Mutations in a minibinder against a Halomarina CBS domain-containing protein

The site on this CBS domain-containing protein from Halomarina mixes two kinds of chemistry. Its helices present leucine, valine and isoleucine side chains interspersed with arginines, so a binder must cover nonpolar surface while accommodating positive charge. All structures and binding effects here are model predictions, and experiments could show something different.

Target sequence: MALGELTSGAVVSVSPSTPVPTLAERMLAENVRCVVVTEQSRPVGVVTDRELALSLTDAFDVTALDAADLMDEAFAVVHTDACVRDVLQSMHRTASRRATVVDDARRLVGVVTLDQLVATVSRELVETIRAVGPPTQ

The starting design is a helical minibinder of 86 residues: PSEEEEEEEELRQIWEEIVEGLEEIEKLGESEDFDERETLELAYDKMEKVVELAKKAGLDEDFLEILQDMLDELKQIIEEYEEEEN

Backbone model:
Amino acid sequence: MALGELTSGAVVSVSPSTPVPTLAERMLAENVRCVVVTEQSRPVGVVTDRELALSLTDAFDVTALDAADLMDEAFAVVHTDACVRDVLQSMHRTASRRATVVDDARRLVGVVTLDQLVATVSRELVETIRAVGPPTQ
Amino acid sequence: PSEEEEEEEELRQIWEEIVEGLEEIEKLGESEDFDERETLELAYDKMEKVVELAKKAGLDEDFLEILQDMLDELKQIIEEYEEEEN
């Protein structure tokens, strides 16, 4: 079944050494809830607004921390050729609402979120159903 | 009307309900409120109804599996909200 594009939009990425205050400024400026941490364009972790908020409630000095200190290394990863079921399974296994998308060289191409998947799959299914049509006669 | 004509009309109505349900779910996925528990629960409830209707209409198993996988992921997220509130 053809379900349309699995990736969308610009993705925000930072280096592992990006200081946490700079990371927070990027999330606010770009209006994103998630930032991918990359080395040479390859994902090595993800920082969400939840992880950032938790770092602020700890006794740690957040100005001494960087993205590598906060990132989740067990993030969902899928290839650009992945099907919808592969993406959903990856999100399920990692308890994540998003998956990073990589190419054959494992370079970051994009991010797919559960809400984007719900919207896109629903639209593609409607188009498929309407192309087949209701039973006639 | 013949029995065949009544069955065709009923099946056509089920197809229309499936399409309408999916269009509503699409709009929920596009909303800025999708991360909110109430919006996720609404998406779950509508998806569950769509799955039920799709089974009645005999839609292809590949469609049903995708819908079921999405339903399962929505359920998992909703359960996580319940755990965080406790």
């Amino acid at each position: 079944m053809a379900l349309g594009e699995l990736t969308s939009g610009a993705v925000v990425s930072v280096s592992p050494s990006t200081p946490v205050p700079t990371l927070a400024e990027r999330m606010l400026a770009e209006n994103v809830r998630c930032v991918v941490v990359t080395e040479q364009s390859r994902p090595v972790g993800v920082v969400t607004d939840r992880e950032l908020a938790l770092s602020l409630t700890d006794a740690f000095d957040v100005t001494a921390l960087d993205a590598a200190d906060l990132m989740d290394e067990a993030f969902a990863v899928v290839h650009t050729d992945a099907c919808v079921r592969d993406v959903l399974q990856s999100m399920h296994r990692t308890a994540s609402r998003r998956a990073t998308v990589v190419d054959d060289a494992r370079r970051l191409v994009g991010v797919v979120t559960l809400d984007q998947l719900v919207a896109t799959v629903s639209r593609e299914l409607v188009e498929t159903i309407r192309a087949v049509g209701p039973p006639t006669q | 009307p013949s029995e065949e004509e009544e069955e065709e009309e009923e099946l056509r109505q089920i197809w229309e309900e499936i399409v309408e349900g999916l269009e509503e779910i699409e709009k929920l996925g596009e909303s800025e409120d999708f991360d909110e528990r109430e919006t996720l629960e609404l998406a779950y409830d509508k998806m569950e109804k769509v799955v039920e209707l799709a089974k009645k209409a005999g839609l292809d198993e590949d469609f049903l599996e995708i819908l079921q996988d999405m339903l399962d992921e929505l359920k998992q997220i909703i359960e996580e909200y319940e755990e965080e509130e406790n």

Each trial alters the best design so far and is compared with it. Mutations are always in the binder.

Trial 1. Under E26F, predicted binding to the target is severely impaired. In the binder's first helix, E26 lies against target A119 and R123 and forms a salt bridge with the arginine. Phenylalanine replaces that charge with a ring, but the variant has no reliable pose, so the cause of the loss is uncertain.

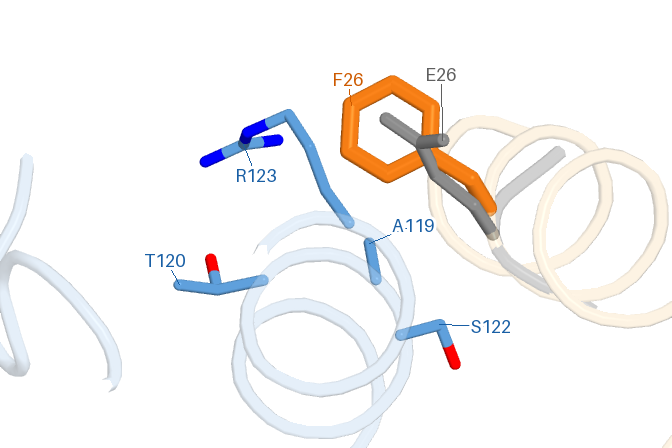
E26F laid onto the earlier pose near target A119, S122 and R123, with the old side chain gray, the new one orange and target residues blue. Each close-up shows one of several predicted models, with close polar atoms joined by dashes; the text counts only contacts that most of the models share.

Trial 2. The prediction for F34L is a large loss of binding. From a binder loop, F34 covers target L114, D115 and V118, and with leucine the complex cannot be modelled confidently. Both side chains are hydrophobic, which suggests that the ring's size or flat shape matters.

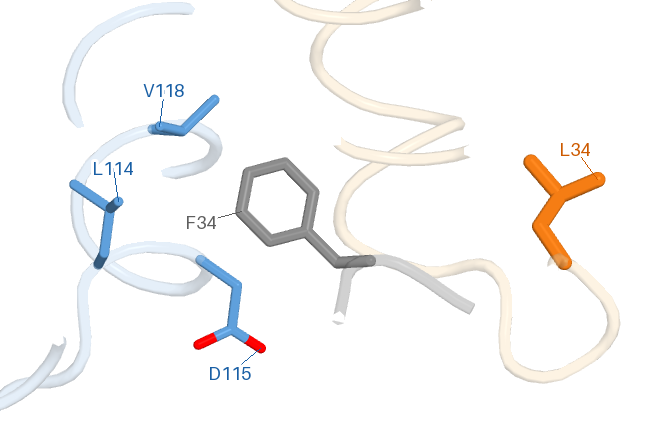
F34L laid onto the earlier pose near target L114, D115 and V118.

Trial 3. When L22Y and I66M are introduced together, predicted binding is greatly weakened. Binder L22, in the first helix, packs against target S122, L125 and V126, while I66, in the third, meets target M1 and R85. No dependable pose remains. Tyrosine may be too bulky or methionine too flexible, but their effects cannot be separated.

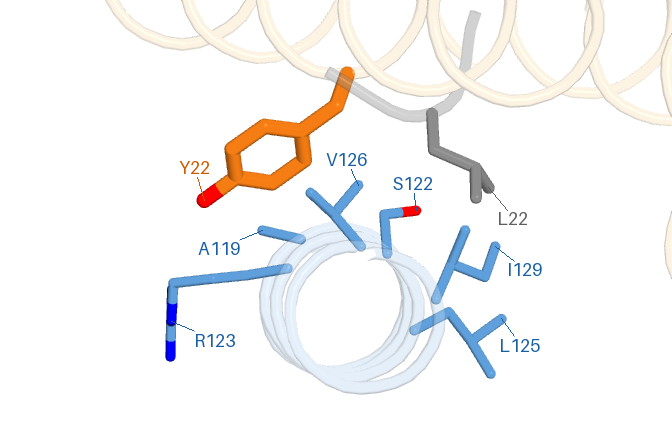
L22Y laid onto the earlier pose near target S122, L125 and V126.

Trial 4. With E8I and E84R, the modelled complex is much weaker. In the first helix, binder E8 rests against target Q137 and hydrogen-bonds to its backbone, and in the third, E84 pairs with target R50. Isoleucine cannot make that hydrogen bond, and arginine could repel R50. Either change might explain why the binder is no longer placed with confidence.

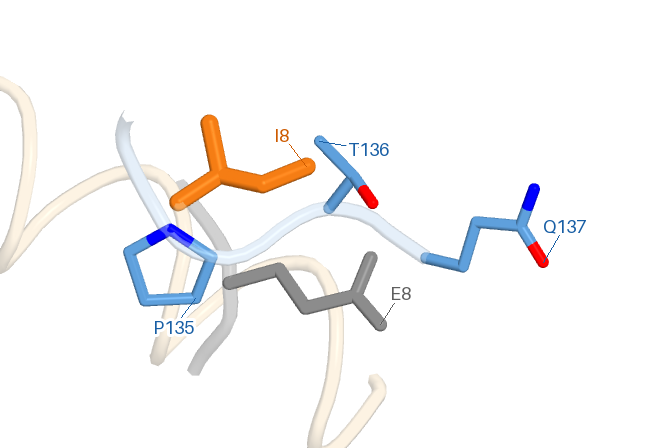
E8I laid onto the earlier pose near target P135, T136 and Q137.

Trial 5. If E8V is made alone, predicted binding drops sharply and the pose is again unresolved. A change at position 8 is thus enough for a large loss. Valine and isoleucine both lack a polar group for target Q137, and both branch close to the backbone, which may suit the binder's helix less well than glutamate.

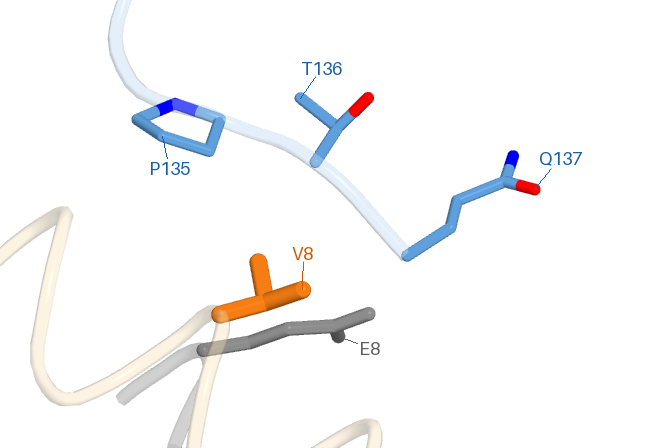
E8V laid onto the earlier pose near target P135, T136 and Q137.

Trial 6. The predicted affinity of the L40M variant comes out about even. In the binder's second helix, L40 only grazes target R97, whereas the longer methionine packs against it. A salt bridge also appears between binder E30 and target R123. These additions bring no clear benefit, and the starting design stays in place.

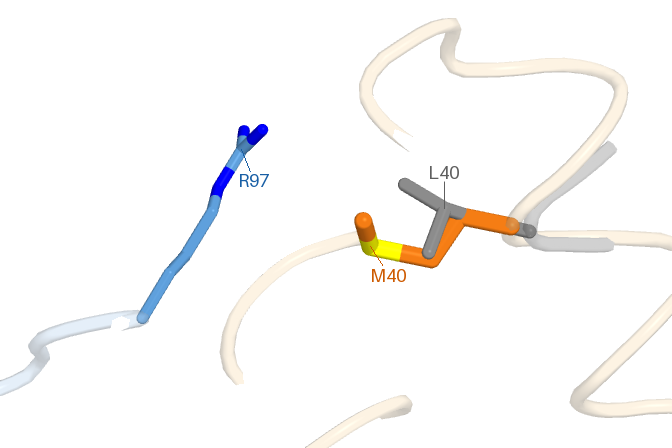
L40M beside target R97.

Trial 7. Under V19S, computed binding is strongly impaired. Binder V19, in the first helix, sits against target V126, and the serine variant yields no trustworthy pose. A small hydroxyl-bearing side chain is probably a poor cover for this nonpolar surface.

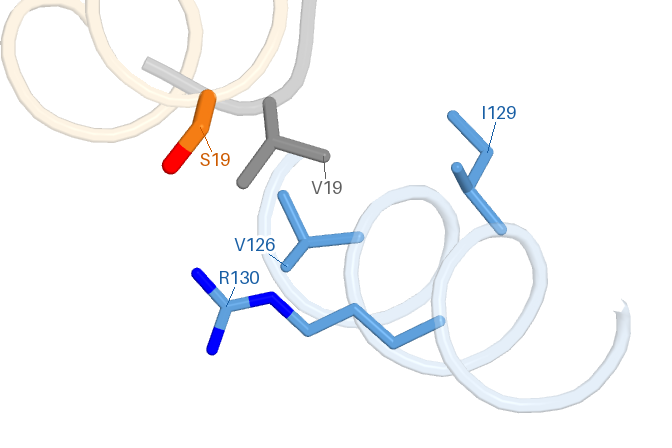
V19S laid onto the earlier pose near target V126, I129 and R130.

Trial 8. The prediction for I25H is a large loss of binding, with no settled pose. Binder I25, also in the first helix, makes only glancing contact with target V118 and S122, which does little to explain the result. The isoleucine may support the binder's own packing in a way that a polar ring cannot.

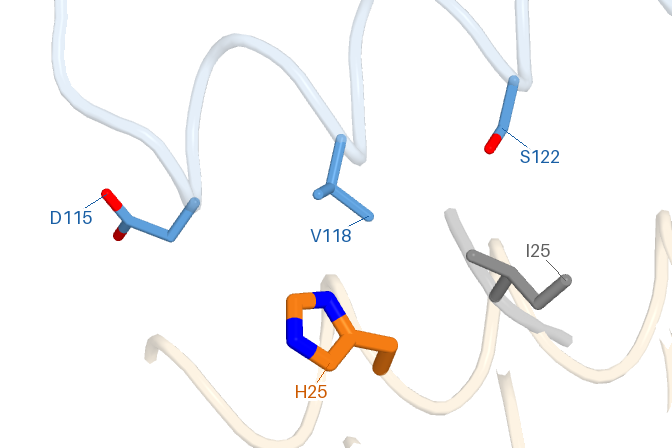
I25H laid onto the earlier pose near target V118 and S122.

Trial 9. When E73M is introduced, predicted binding is improved. In the third helix, binder E73 lies against target M91, H92 and L114 and hydrogen-bonds to H92. Methionine keeps the packing without the hydrogen bond, and probably suits these largely nonpolar neighbors better than a carboxylate does. Elsewhere, binder E23 gains packing on target V126, while binder L11 and Y81 lose theirs on target P135 and R97, respectively. E73M is carried forward.

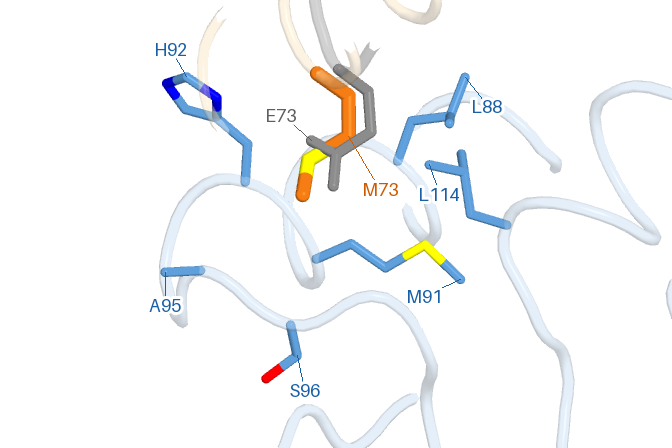
E73M among target L88, M91, H92 and L114.

Trial 10. With I77D, the modelled complex is about as tight as before. Binder I77, in the third helix, rests against target R97. Aspartate keeps that contact and adds a salt bridge, whose benefit may be offset by the cost of drawing charged groups away from water. I77 is retained.

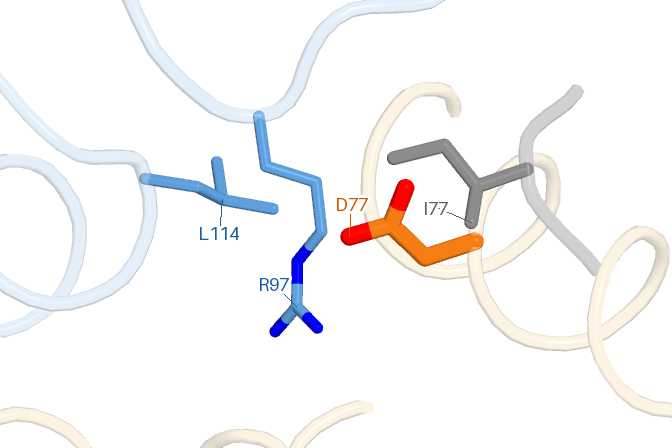
I77D near target R97 and L114.

Trial 11. If E65L is made, predicted binding goes up. In the third helix, binder E65 packs and forms a salt bridge with target R85, while leucine keeps only the packing. Binder Q76 also loses a hydrogen bond to target H92. The contacts do not readily explain the gain, though leucine may suit the arginine's hydrocarbon stem and favors helices. E65L joins E73M in the best design so far.

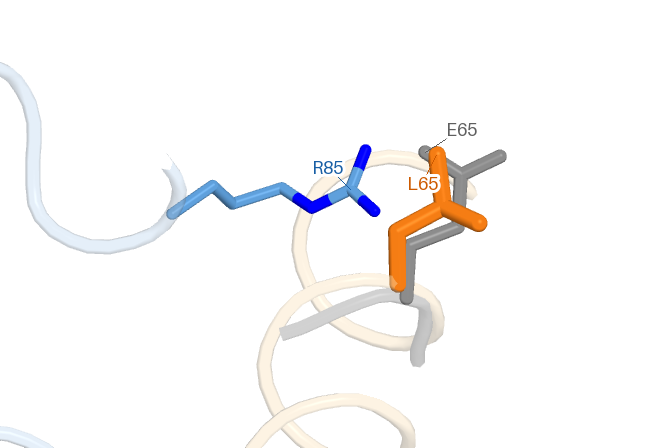
E65L beside target R85.

Trial 12. The predicted affinity of the I25Q variant comes out far behind, and its position on the target is uncertain. Flexible glutamine fares as poorly as histidine, although binder I25 scarcely reaches target V118 and S122. Together, these trials suggest a need for a nonpolar side chain here, perhaps to hold the binder's shape.

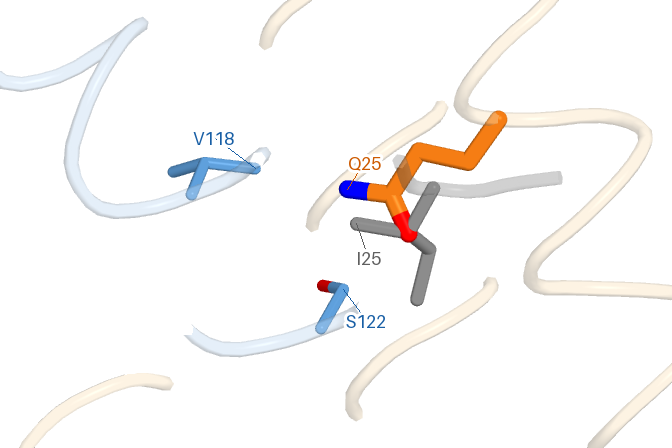
I25Q laid onto the earlier pose near target V118 and S122.

Trial 13. Under L59F and L74M together, predicted binding is heavily impaired. At binder loop position 59, phenylalanine turns a marginal contact with target I129 into proper packing. Position 74, in the third helix, only brushes target L114 before and after, and binder Q76 loses its packing on target H92. These modest shifts do not account for so large a loss, and neither mutation can be singled out.

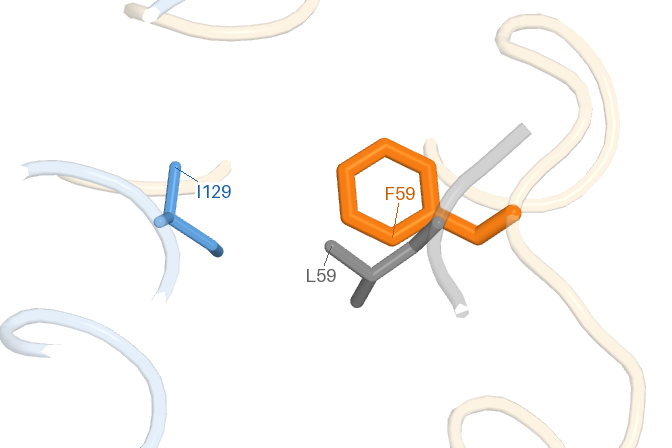
L59F beside target I129.

Trial 14. The prediction for L22N with L65F is a large loss of binding, without a credible pose. Asparagine puts a polar amide where binder L22 meets target S122, L125 and V126, and phenylalanine adds bulk where L65 meets target R85. Both tested replacements of L22 accompany losses, consistent with a preference for leucine, but neither is tested alone.

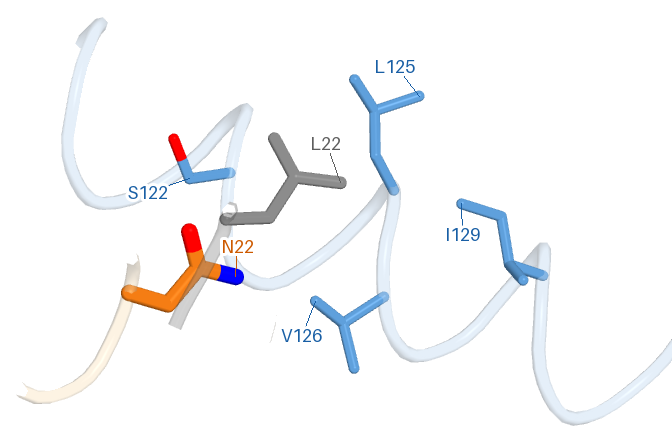
L22N laid onto the earlier pose near target S122, L125 and V126.

Trial 15. When W15M is introduced, predicted binding is left essentially unchanged. At this stage, binder W15 in the first helix packs against target I129, and methionine does the same. A smaller hydrophobic side chain apparently suffices, but it offers no advantage and W15 stays.

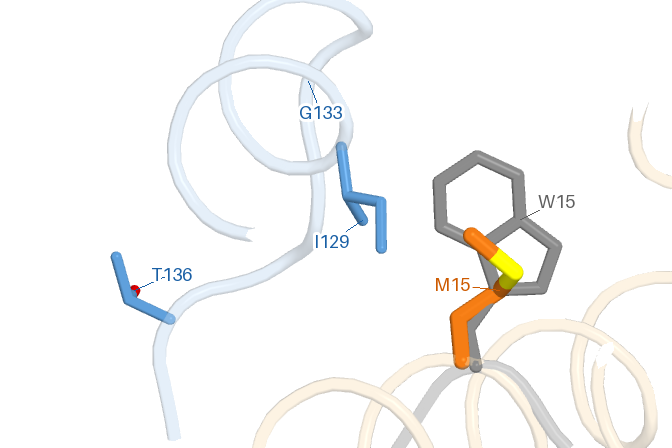
W15M near target I129, G133 and T136.

Trial 16. With I77E, the modelled complex is no different in strength to any clear degree. Like aspartate, glutamate keeps the packing of binder I77 on target R97 and adds a salt bridge. An acid of either length brings no net gain, and the mutation is not kept.

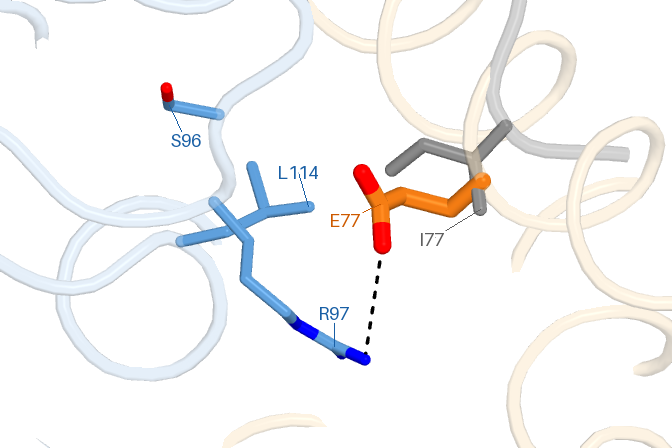
I77E near target S96, R97 and L114.

Trial 17. If D35Y and I77Q are made together, predicted binding goes up. Binder loop residue D35 forms salt bridges with target R33 and R97. Tyrosine gives these up, packs against target R97 and D115, and hydrogen-bonds to both the side chain and backbone of D115. Position 77 exchanges packing on R97 for a hydrogen bond. Elsewhere, binder L59 and D60 gain packing on target P135, with D60 adding a backbone hydrogen bond, while binder F34 and F63 lose contact with target L114 and T128, respectively. Tyrosine's combination of ring and hydroxyl may help, but the gain belongs to the pair, and both are carried forward.

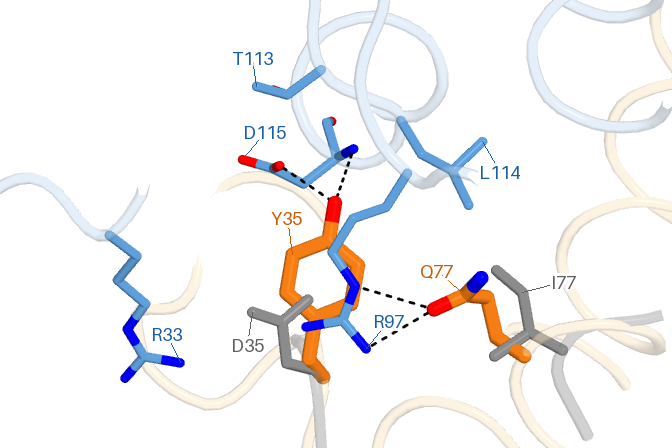
D35Y and I77Q near target R33, R97 and D115.

Trial 18. The predicted affinity of the D72G variant comes out roughly even. Position 72, in the binder's third helix, makes minimal contact with target H92 as either residue, so its side chain seems to contribute little. The mutation is not adopted.

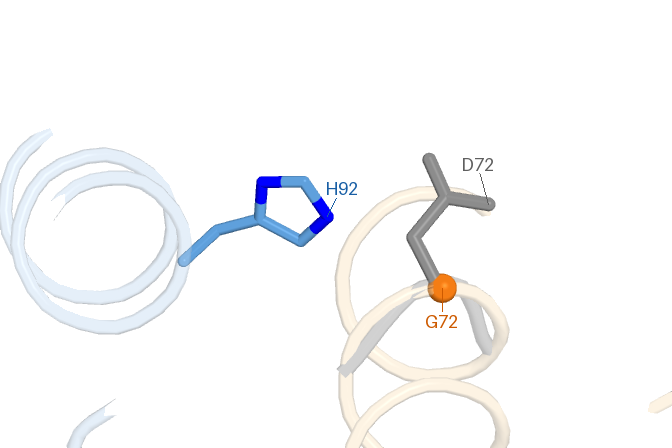
D72G beside target H92.

Trial 19. Under E26W, predicted binding is preserved. Tryptophan keeps the packing of binder E26 on target A119 and R123 but loses the salt bridge, so the large loss with E26F cannot reflect a general need for charge here. The ring differs, and so does the surrounding design, in which binder E30 also pairs with R123 and may compensate. With no gain, E26 is retained.

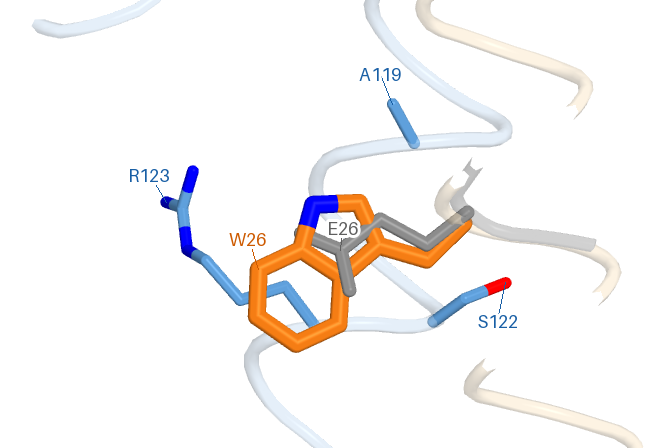
E26W near target A119, S122 and R123.

The best design overall comes from trial 17 and carries D35Y, E65L, E73M and I77Q. Its interface is modelled with confidence, and its predicted binding is far better than that of the starting design.

Final sequence: PSEEEEEEEELRQIWEEIVEGLEEIEKLGESEDFYERETLELAYDKMEKVVELAKKAGLDEDFLLILQDMLDMLKQQIEEYEEEEN

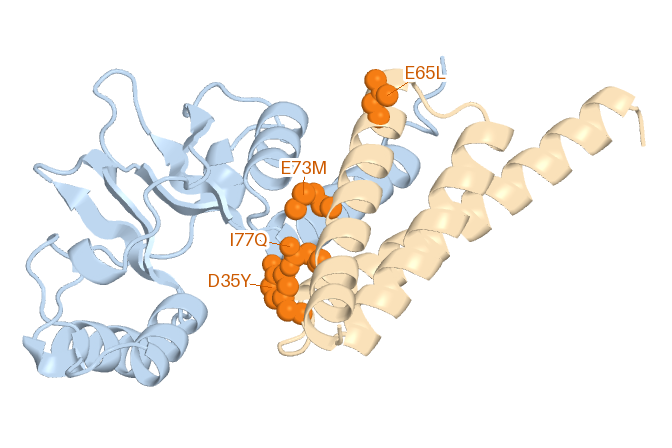
The final complex, with the target pale blue, the binder pale orange and the side chains that differ from the start shown as orange spheres.

The predictions favor hydrophobic coverage of the target helix running from L114 to R130, with an aromatic ring at binder position 34 and nonpolar side chains at 19, 25 and, less certainly, 22. Position 15 accepts tryptophan or methionine. On the neighboring target helix, they favor methionine at binder position 73 against M91 and H92, and leucine at 65 against R85. Binder F63, I66, L67 and M70 complete the nonpolar face, though none is tested alone. Near target R97 and D115, the favored pair is binder Y35 and Q77, both uncharged and able to form hydrogen bonds.

Salt bridges remain from binder E23, E26, E30 and D69 to target arginines, but adding an acid at 77 brings no predicted benefit. The predictions argue against polar replacements at binder positions 19 and 25, leucine at 34, valine at 8 and, in the starting design at least, phenylalanine at 26.